Designing a helical minibinder against a TetR/AcrR family regulator

The chemical problem at this site is that greasy and charged groups lie side by side. The target, a TetR/AcrR family transcriptional regulator from Schaedlerella, presents a largely helical surface on which tryptophans sit among acidic, basic and small polar residues. A binder has to cover the nonpolar parts without stranding the polar groups beside them, which pay a price for losing their water.

The target sequence was: MAGVGRTSFYRNYKEKEDIVKAYVERLFQDWVNKYKETPDLPAREVVWIVFSHFEAHRDFYTLLNERGLVYLLKDIILNLCGFNPEQEMRAAYSSAYVAFFLYGWIEVWFRRGMKDTAEELIAYLPQ

The starting binder, 85 residues long, was: NNMSKREKRRYLRLYKKRSRRLARRARKNPSKAAVSQELLQMIERNLAQFSDDDPDVRKAKRVVRKNMRKVARLARKAAKAAAAQ

Computed backbone of the complex, before any changes:
Amino acid sequence: MAGVGRTSFYRNYKEKEDIVKAYVERLFQDWVNKYKETPDLPAREVVWIVFSHFEAHRDFYTLLNERGLVYLLKDIILNLCGFNPEQEMRAAYSSAYVAFFLYGWIEVWFRRGMKDTAEELIAYLPQ
Amino acid sequence: NNMSKREKRRYLRLYKKRSRRLARRARKNPSKAAVSQELLQMIERNLAQFSDDDPDVRKAKRVVRKNMRKVARLARKAAKAAAAQ
């Protein structure tokens, strides 16, 4: 019982994560897909784009936050920023630098109860 | 790029609401007019991704442009007043 239940638990848990991750990726693609081709966007515009998406889908992201699933956004943000582990070293670390800056702000924002507006966040970024 | 009609309306409503808030902020605090103008330009770029064939898109663009003109006048007035001092 326990051994079978443990094996089934891991399979079912991974399937749920994959379903949620795929759904979030589709929501992002509908909105942010064109920005994947512009790697030099100003930080203010990137923050504006991403946090506009979160606000437009606030009910869903509130549920995601309540269920402890915000960590699923990390890979999505890495992909958004163009990170690929097989890239040349400079490109890999440059895209990762941008992605982890953005993900760090995203995680803080969720931990703050999603209360800060995109306008307020942008005020802390240089032109 | 299979954004649903419902999802498109979410973004259109968001951008109209934000544009009104930014114009109100600039009117109440003219020192923030330049920042409000920049953010309204971001909204305009975001709206450019939507086709003008949709009357809801055209309406949203008109609302945003109206607020952009208000904020641009406030920004010019504030800059002129500062230069005269």

All structures and changes in binding described here came from computation, and none was measured. Each mutant carried one replacement in the binder and was compared with the template, meaning the best design up to that point. The starting binder served as the first template, although it could not be placed on the target with confidence.

Asn46Phe, in the binder's second helix, had a neutral predicted effect. Phenylalanine traded a small amide for a ring capable of covering nonpolar surface, but the mutant's position on the target was as uncertain as the template's. There were no dependable contacts to interpret, and the template stayed as it was.

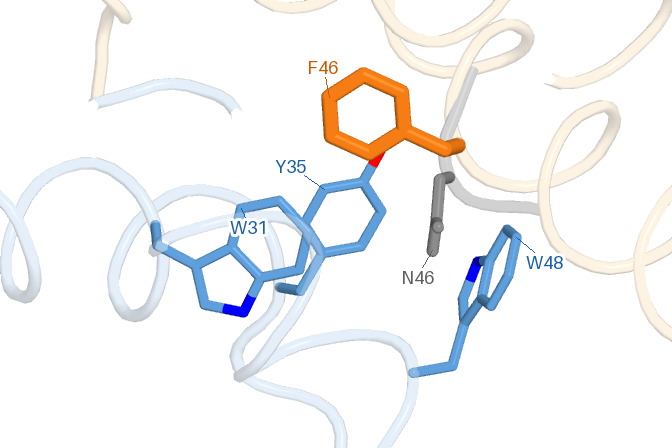
Asn46Phe near target Trp31, Tyr35 and Trp48, with the old side chain in gray, the new one in orange and the target's residues in blue. Throughout, dashed lines are the polar contacts of just the one model drawn; the text goes by what most predictions agree on, which may be fewer bonds.

For Arg10Asp, in the first helix, the predicted effect was negative. The replacement reversed a charge and shortened the side chain, which might be unwelcome near a surface rich in acids. Neither design had a reliable binding mode, however, so that explanation remained a guess. The mutant was dropped.

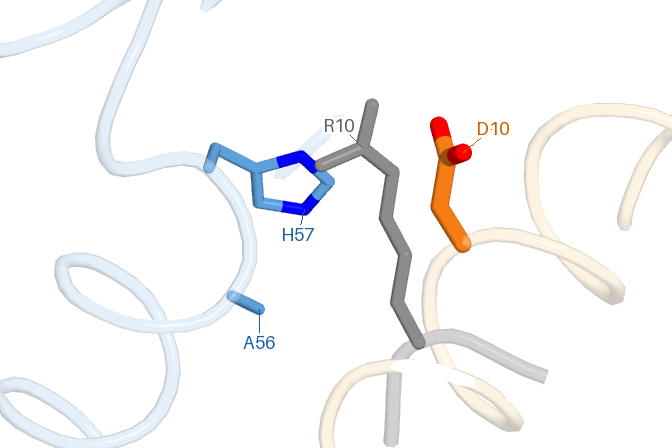
Arg10Asp, shown with target Ala56 and His57.

Leu14Val, one turn further along, also had a negative predicted effect. Valine is shorter than leucine and generally less comfortable in a helix. With the complex still poorly defined, no particular contact could be blamed, and the template kept its leucine.

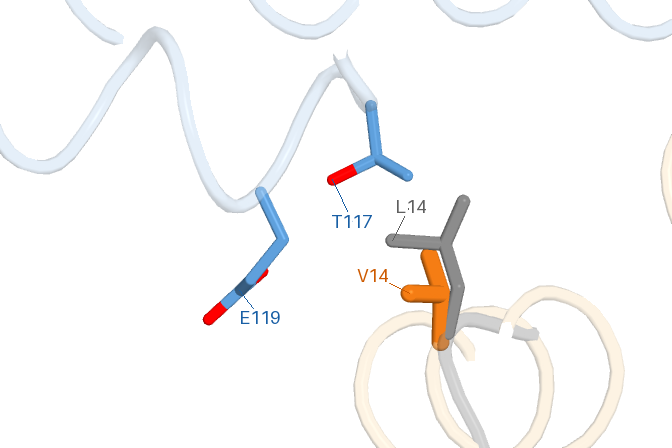
Leu14Val with target Thr117 and Glu119, the old binder superimposed on the new pose.

The predicted effect of Arg10Ala was neutral. Removing the arginine was therefore tolerated where substituting aspartate had not been, suggesting that the earlier penalty came from the acid more than from the missing positive charge. The docking remained uncertain, and arginine was retained.

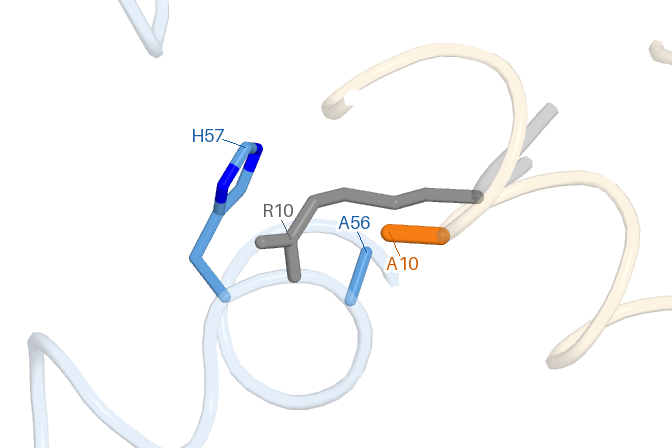
Arg10Ala beside target Ala56 and His57.

Gln49Trp, in the second helix, had a positive predicted effect. The binder now took up a defined position, with the new indole lying against target Trp31, Lys34 and Ile49. A broad, flat ring suits such neighbors, since it can cover both hydrophobic side chains and the hydrocarbon stem of a lysine. It probably supplied an anchor that the flexible, polar glutamine could not. This mutant became the template.

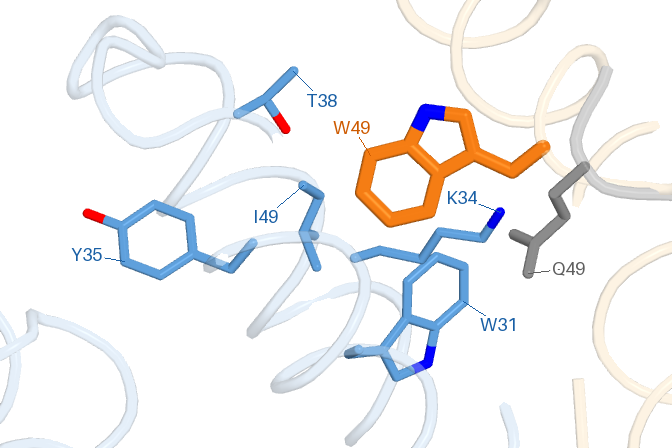
Gln49Trp among target Trp31, Lys34, Tyr35, Thr38 and Ile49.

With Arg18Gln, in the first helix, the predicted effect was positive. Arginine had rested against target Trp48 and Ser52 and formed a hydrogen bond to the serine. Glutamine kept that bond and the Trp48 contact with a shorter, uncharged side chain. Elsewhere, binder Arg21 gained a salt bridge to target Glu55, binder Leu22 met target Glu119, and binder Met42 met target Glu45, while binder Asn46 lost its hydrogen bond to target Trp48. The smaller residue may have let both helices settle more closely onto the surface. Gln18 joined Trp49 in the template.

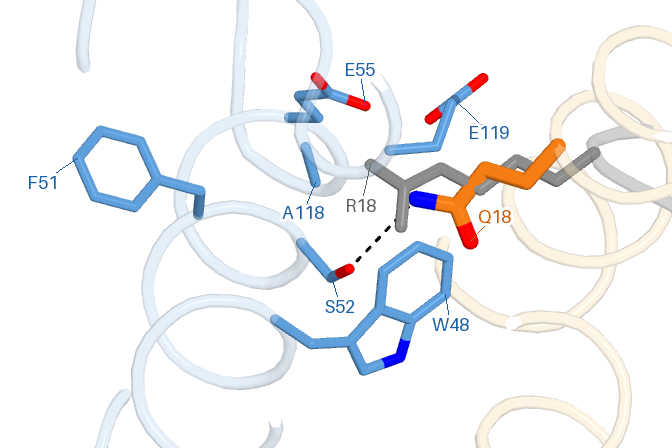
Arg18Gln with target Trp48, Phe51, Ser52, Glu55, Ala118 and Glu119.

Leu14Asn gave a negative predicted effect. Leucine had lain across target Ser52, Glu55 and Ala56. Asparagine still touched the latter two and made a hydrogen bond to the Ser52 backbone. New polar links also appeared, from binder Glu7, Tyr11 and Gln18 to target Arg26, His57 and Glu55, respectively. Against these, binder Glu7 lost its hydrogen bond to target His57, and binder Arg10 lost its bond to the backbone of target Ala56. The new pairings evidently did not compensate, perhaps because this patch was better covered by hydrocarbon than by an amide that had to shed water. Leucine stayed.

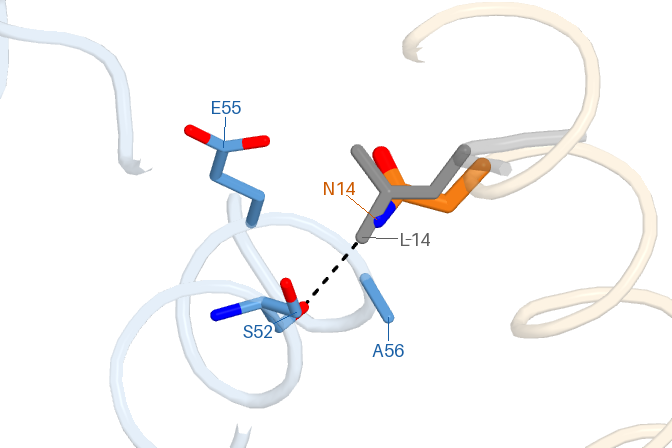
Leu14Asn against target Ser52, Glu55 and Ala56.

The predicted effect of Arg21Ala was negative. This first-helix arginine had formed salt bridges with target Glu55 and Glu119, whereas alanine made no lasting contact. The distant hydrogen bond between binder Glu7 and target His57 disappeared too. The simplest reading was that this acidic stretch favored a long, positively charged partner, and Arg21 was kept.

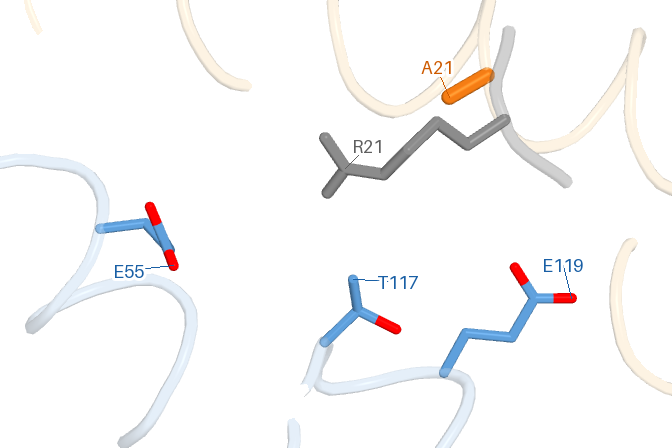
Arg21Ala near target Glu55, Thr117 and Glu119.

Asn2His, in the loop at the binder's N terminus, was neutral in its predicted effect. Both side chains only grazed target Asp30. A position so peripheral probably had little opportunity to influence the interface, and the template was unchanged.

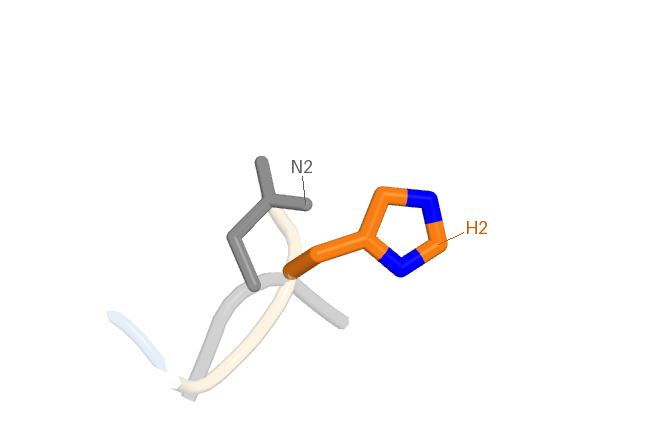
Asn2His, with no target residue close enough to be drawn.

For Gln18Ser, the predicted effect was strongly negative. Glutamine had touched target Trp48 while hydrogen bonding to target Ser52, and with serine the binder no longer had a trustworthy placement at all. Serine can form hydrogen bonds, but it probably lacked the reach that arginine and glutamine shared. Taken together, the three variants suggested a preference for intermediate length, and Gln18 remained.

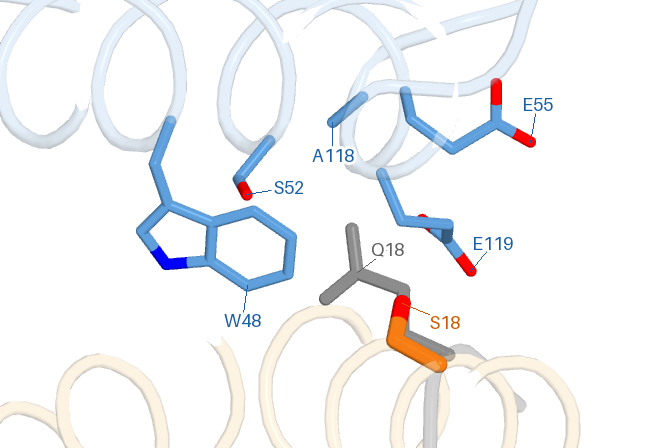
Gln18Ser with target Trp48, Ser52, Glu55, Ala118 and Glu119.

Leu14Val, tried again on the template containing Gln18 and Trp49, had a strongly positive predicted effect. Valine touched the same target residues as leucine, Ser52, Glu55 and Ala56, and the differences lay around it. Binder Tyr15 came against target Trp48, while binder Gln18 gained a hydrogen bond to that tryptophan and a contact with target Glu119. Binder Arg21 gave up its salt bridge to target Glu55, and binder Met42 lost touch with target Arg44.

A compact side chain that stayed nonpolar, unlike asparagine, may have allowed the first helix to seat more snugly. The same replacement had been unfavorable in the starting binder, so its benefit apparently depended on the binding mode established since then. Val14 was carried into the template.

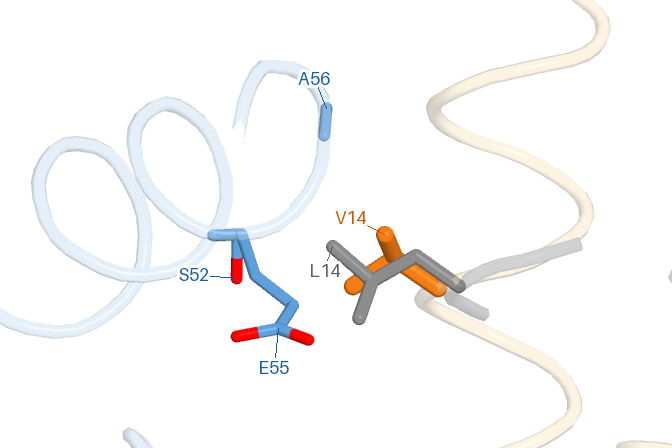
Leu14Val against target Ser52, Glu55 and Ala56.

Glu38Ser, in the second helix, had a neutral predicted effect. Glutamate had made a salt bridge to target Arg44 and a hydrogen bond to target Gln127, and serine preserved only the hydrogen bond. The bridge seemed to contribute little overall, as is common where water competes for both charges. The template retained glutamate.

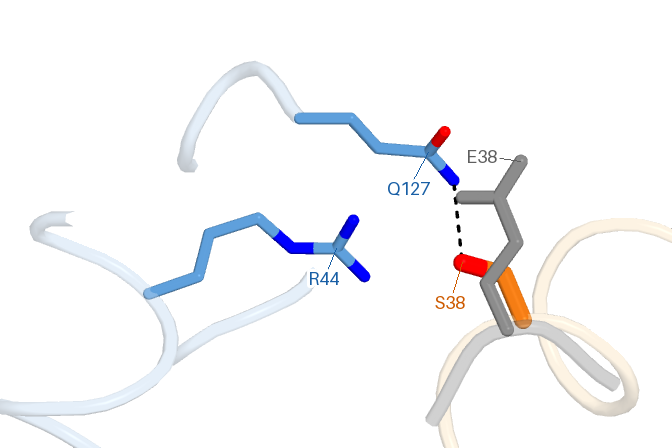
Glu38Ser beside target Arg44 and Gln127.

With Trp49Tyr, the predicted effect was negative. In this template the tryptophan's steady partner was target Lys34, and tyrosine contacted it as well, so the contacts alone did not explain the difference. The larger indole may simply have covered the lysine's stem more fully. Tryptophan, now favored over both glutamine and tyrosine, was kept.

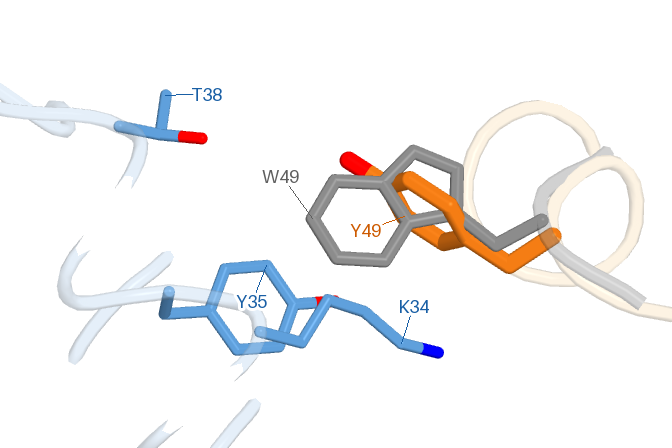
Trp49Tyr near target Lys34, Tyr35 and Thr38.

Glu7Ile, early in the first helix, produced a strongly negative predicted effect. Glutamate had sat close to the like charge of target Asp30, but it had also hydrogen bonded to target His57. Isoleucine removed the charge and touched the histidine without being able to bond to it. Binder Arg10 lost contact with His57, and further along the helix, binder Tyr15 lost its contact with target Trp48 and binder Gln18 its hydrogen bond to that residue. The Glu7 bond may have held the helix in register, outweighing any repulsion. The replacement was rejected.

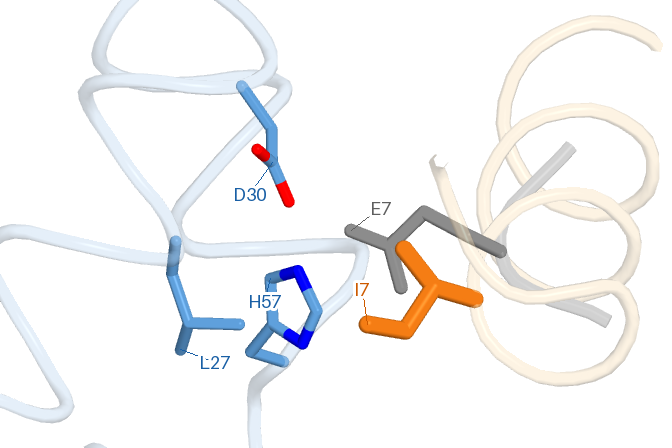
Glu7Ile with target Leu27, Asp30 and His57.

The predicted effect of Met42Arg, in the second helix, was strongly negative. Methionine had nestled against target Glu45 and Trp48. Arginine formed a salt bridge with Glu45, but it brought a positive charge near target Arg44 and gave up the tryptophan contact. Although binder Arg21 regained its bridge to target Glu55, binder Val14 drew away from target Ser52, and the Tyr15 contact and Gln18 hydrogen bond with target Trp48 were lost. Charge seemed to disrupt the cluster around this tryptophan, and methionine stayed.

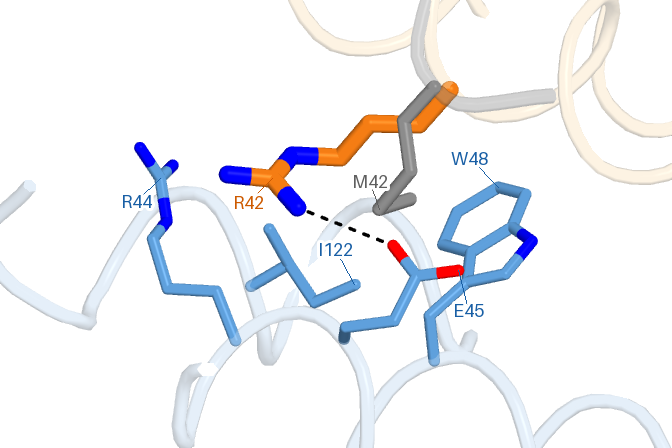
Met42Arg among target Arg44, Glu45, Trp48 and Ile122.

Tyr15Lys, in the first helix, likewise had a strongly negative predicted effect. The tyrosine ring had leaned on target Trp48, and with lysine in its place the complex could no longer be modelled with confidence. A flexible, charged chain was presumably a poor substitute for a rigid aromatic surface. Tyr15 was retained.

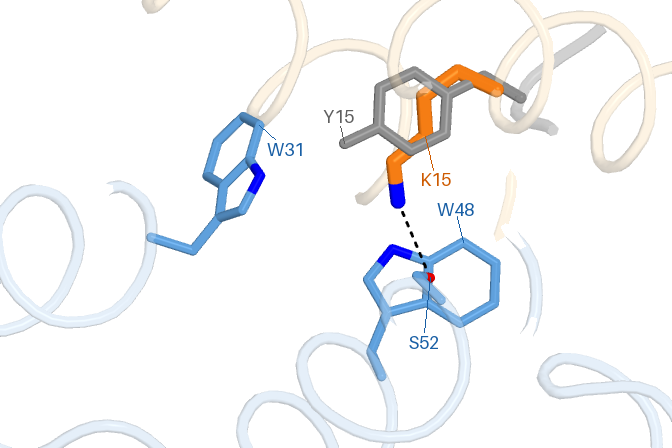
Tyr15Lys near target Trp31, Trp48 and Ser52.

For Met3Arg, in the N-terminal loop, the predicted effect was strongly negative. Methionine had lain against target Asp30 and Trp31. Arginine did not pair with the aspartate and instead ended up near the like charge of target Arg26, while binder Gln18 lost contact with target Glu119. Unlike its neighbor at position 2, Met3 appeared to provide useful nonpolar cover, and it was kept.

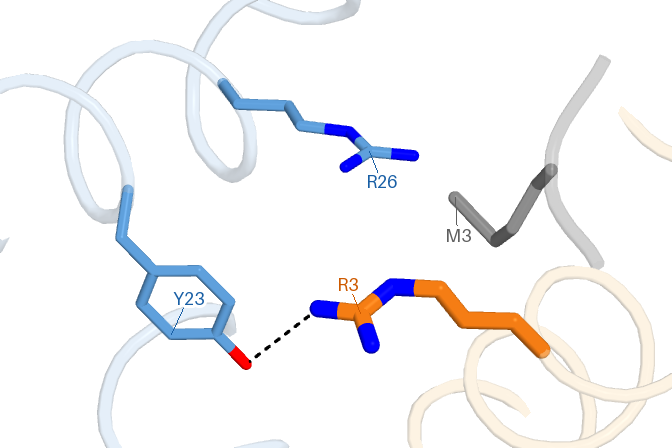
Met3Arg with target Tyr23 and Arg26, the old binder superimposed on the new pose.

The best design overall was Leu14Val + Arg18Gln + Gln49Trp. It had a confidently modelled interface, and its predicted binding was far better than that of the starting binder.

Its sequence was: NNMSKREKRRYLRVYKKQSRRLARRARKNPSKAAVSQELLQMIERNLAWFSDDDPDVRKAKRVVRKNMRKVARLARKAAKAAAAQ

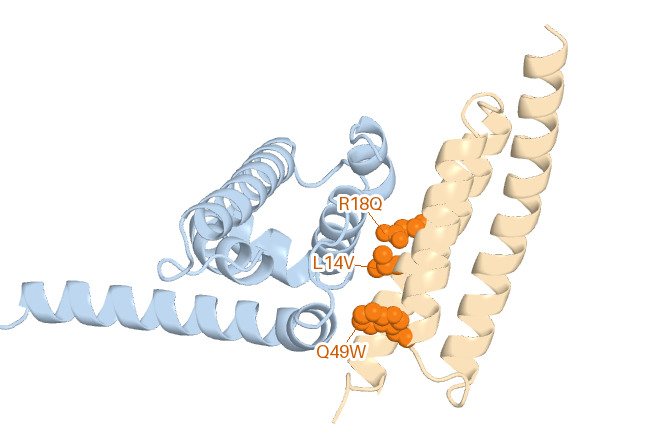
The whole final complex, with the target in pale blue, the binder in pale orange and the side chains that differ from the start as orange spheres.

The predictions favored a binder that surrounded target Trp48 with uncharged side chains: an aromatic ring at binder position 15, a flexible nonpolar chain at 42, and a glutamine at 18 able to hydrogen bond to both Trp48 and target Ser52. They also favored a compact hydrophobe at 14 over target Ser52, Glu55 and Ala56 once the binder was seated, a large aromatic at 49 against target Lys34, and methionine at 3 beside target Trp31. The useful charged residues were binder Glu7, bonding to target His57, and binder Arg21, pairing with target Glu119. Binder Tyr11 also met target Trp31, His53 and Ala56 in the model, but its importance was untested. Positions 2 and 38 tolerated the replacements tried.

The changes to avoid, according to the predictions, were positive charges at binder positions 3, 15 and 42, a very short side chain at 18 or 21, an amide at 14, a smaller ring at 49, a hydrophobe in place of Glu7 and, less certainly, an acid at 10. Extra salt bridges and hydrogen bonds were not favored when they came at the expense of close nonpolar fit.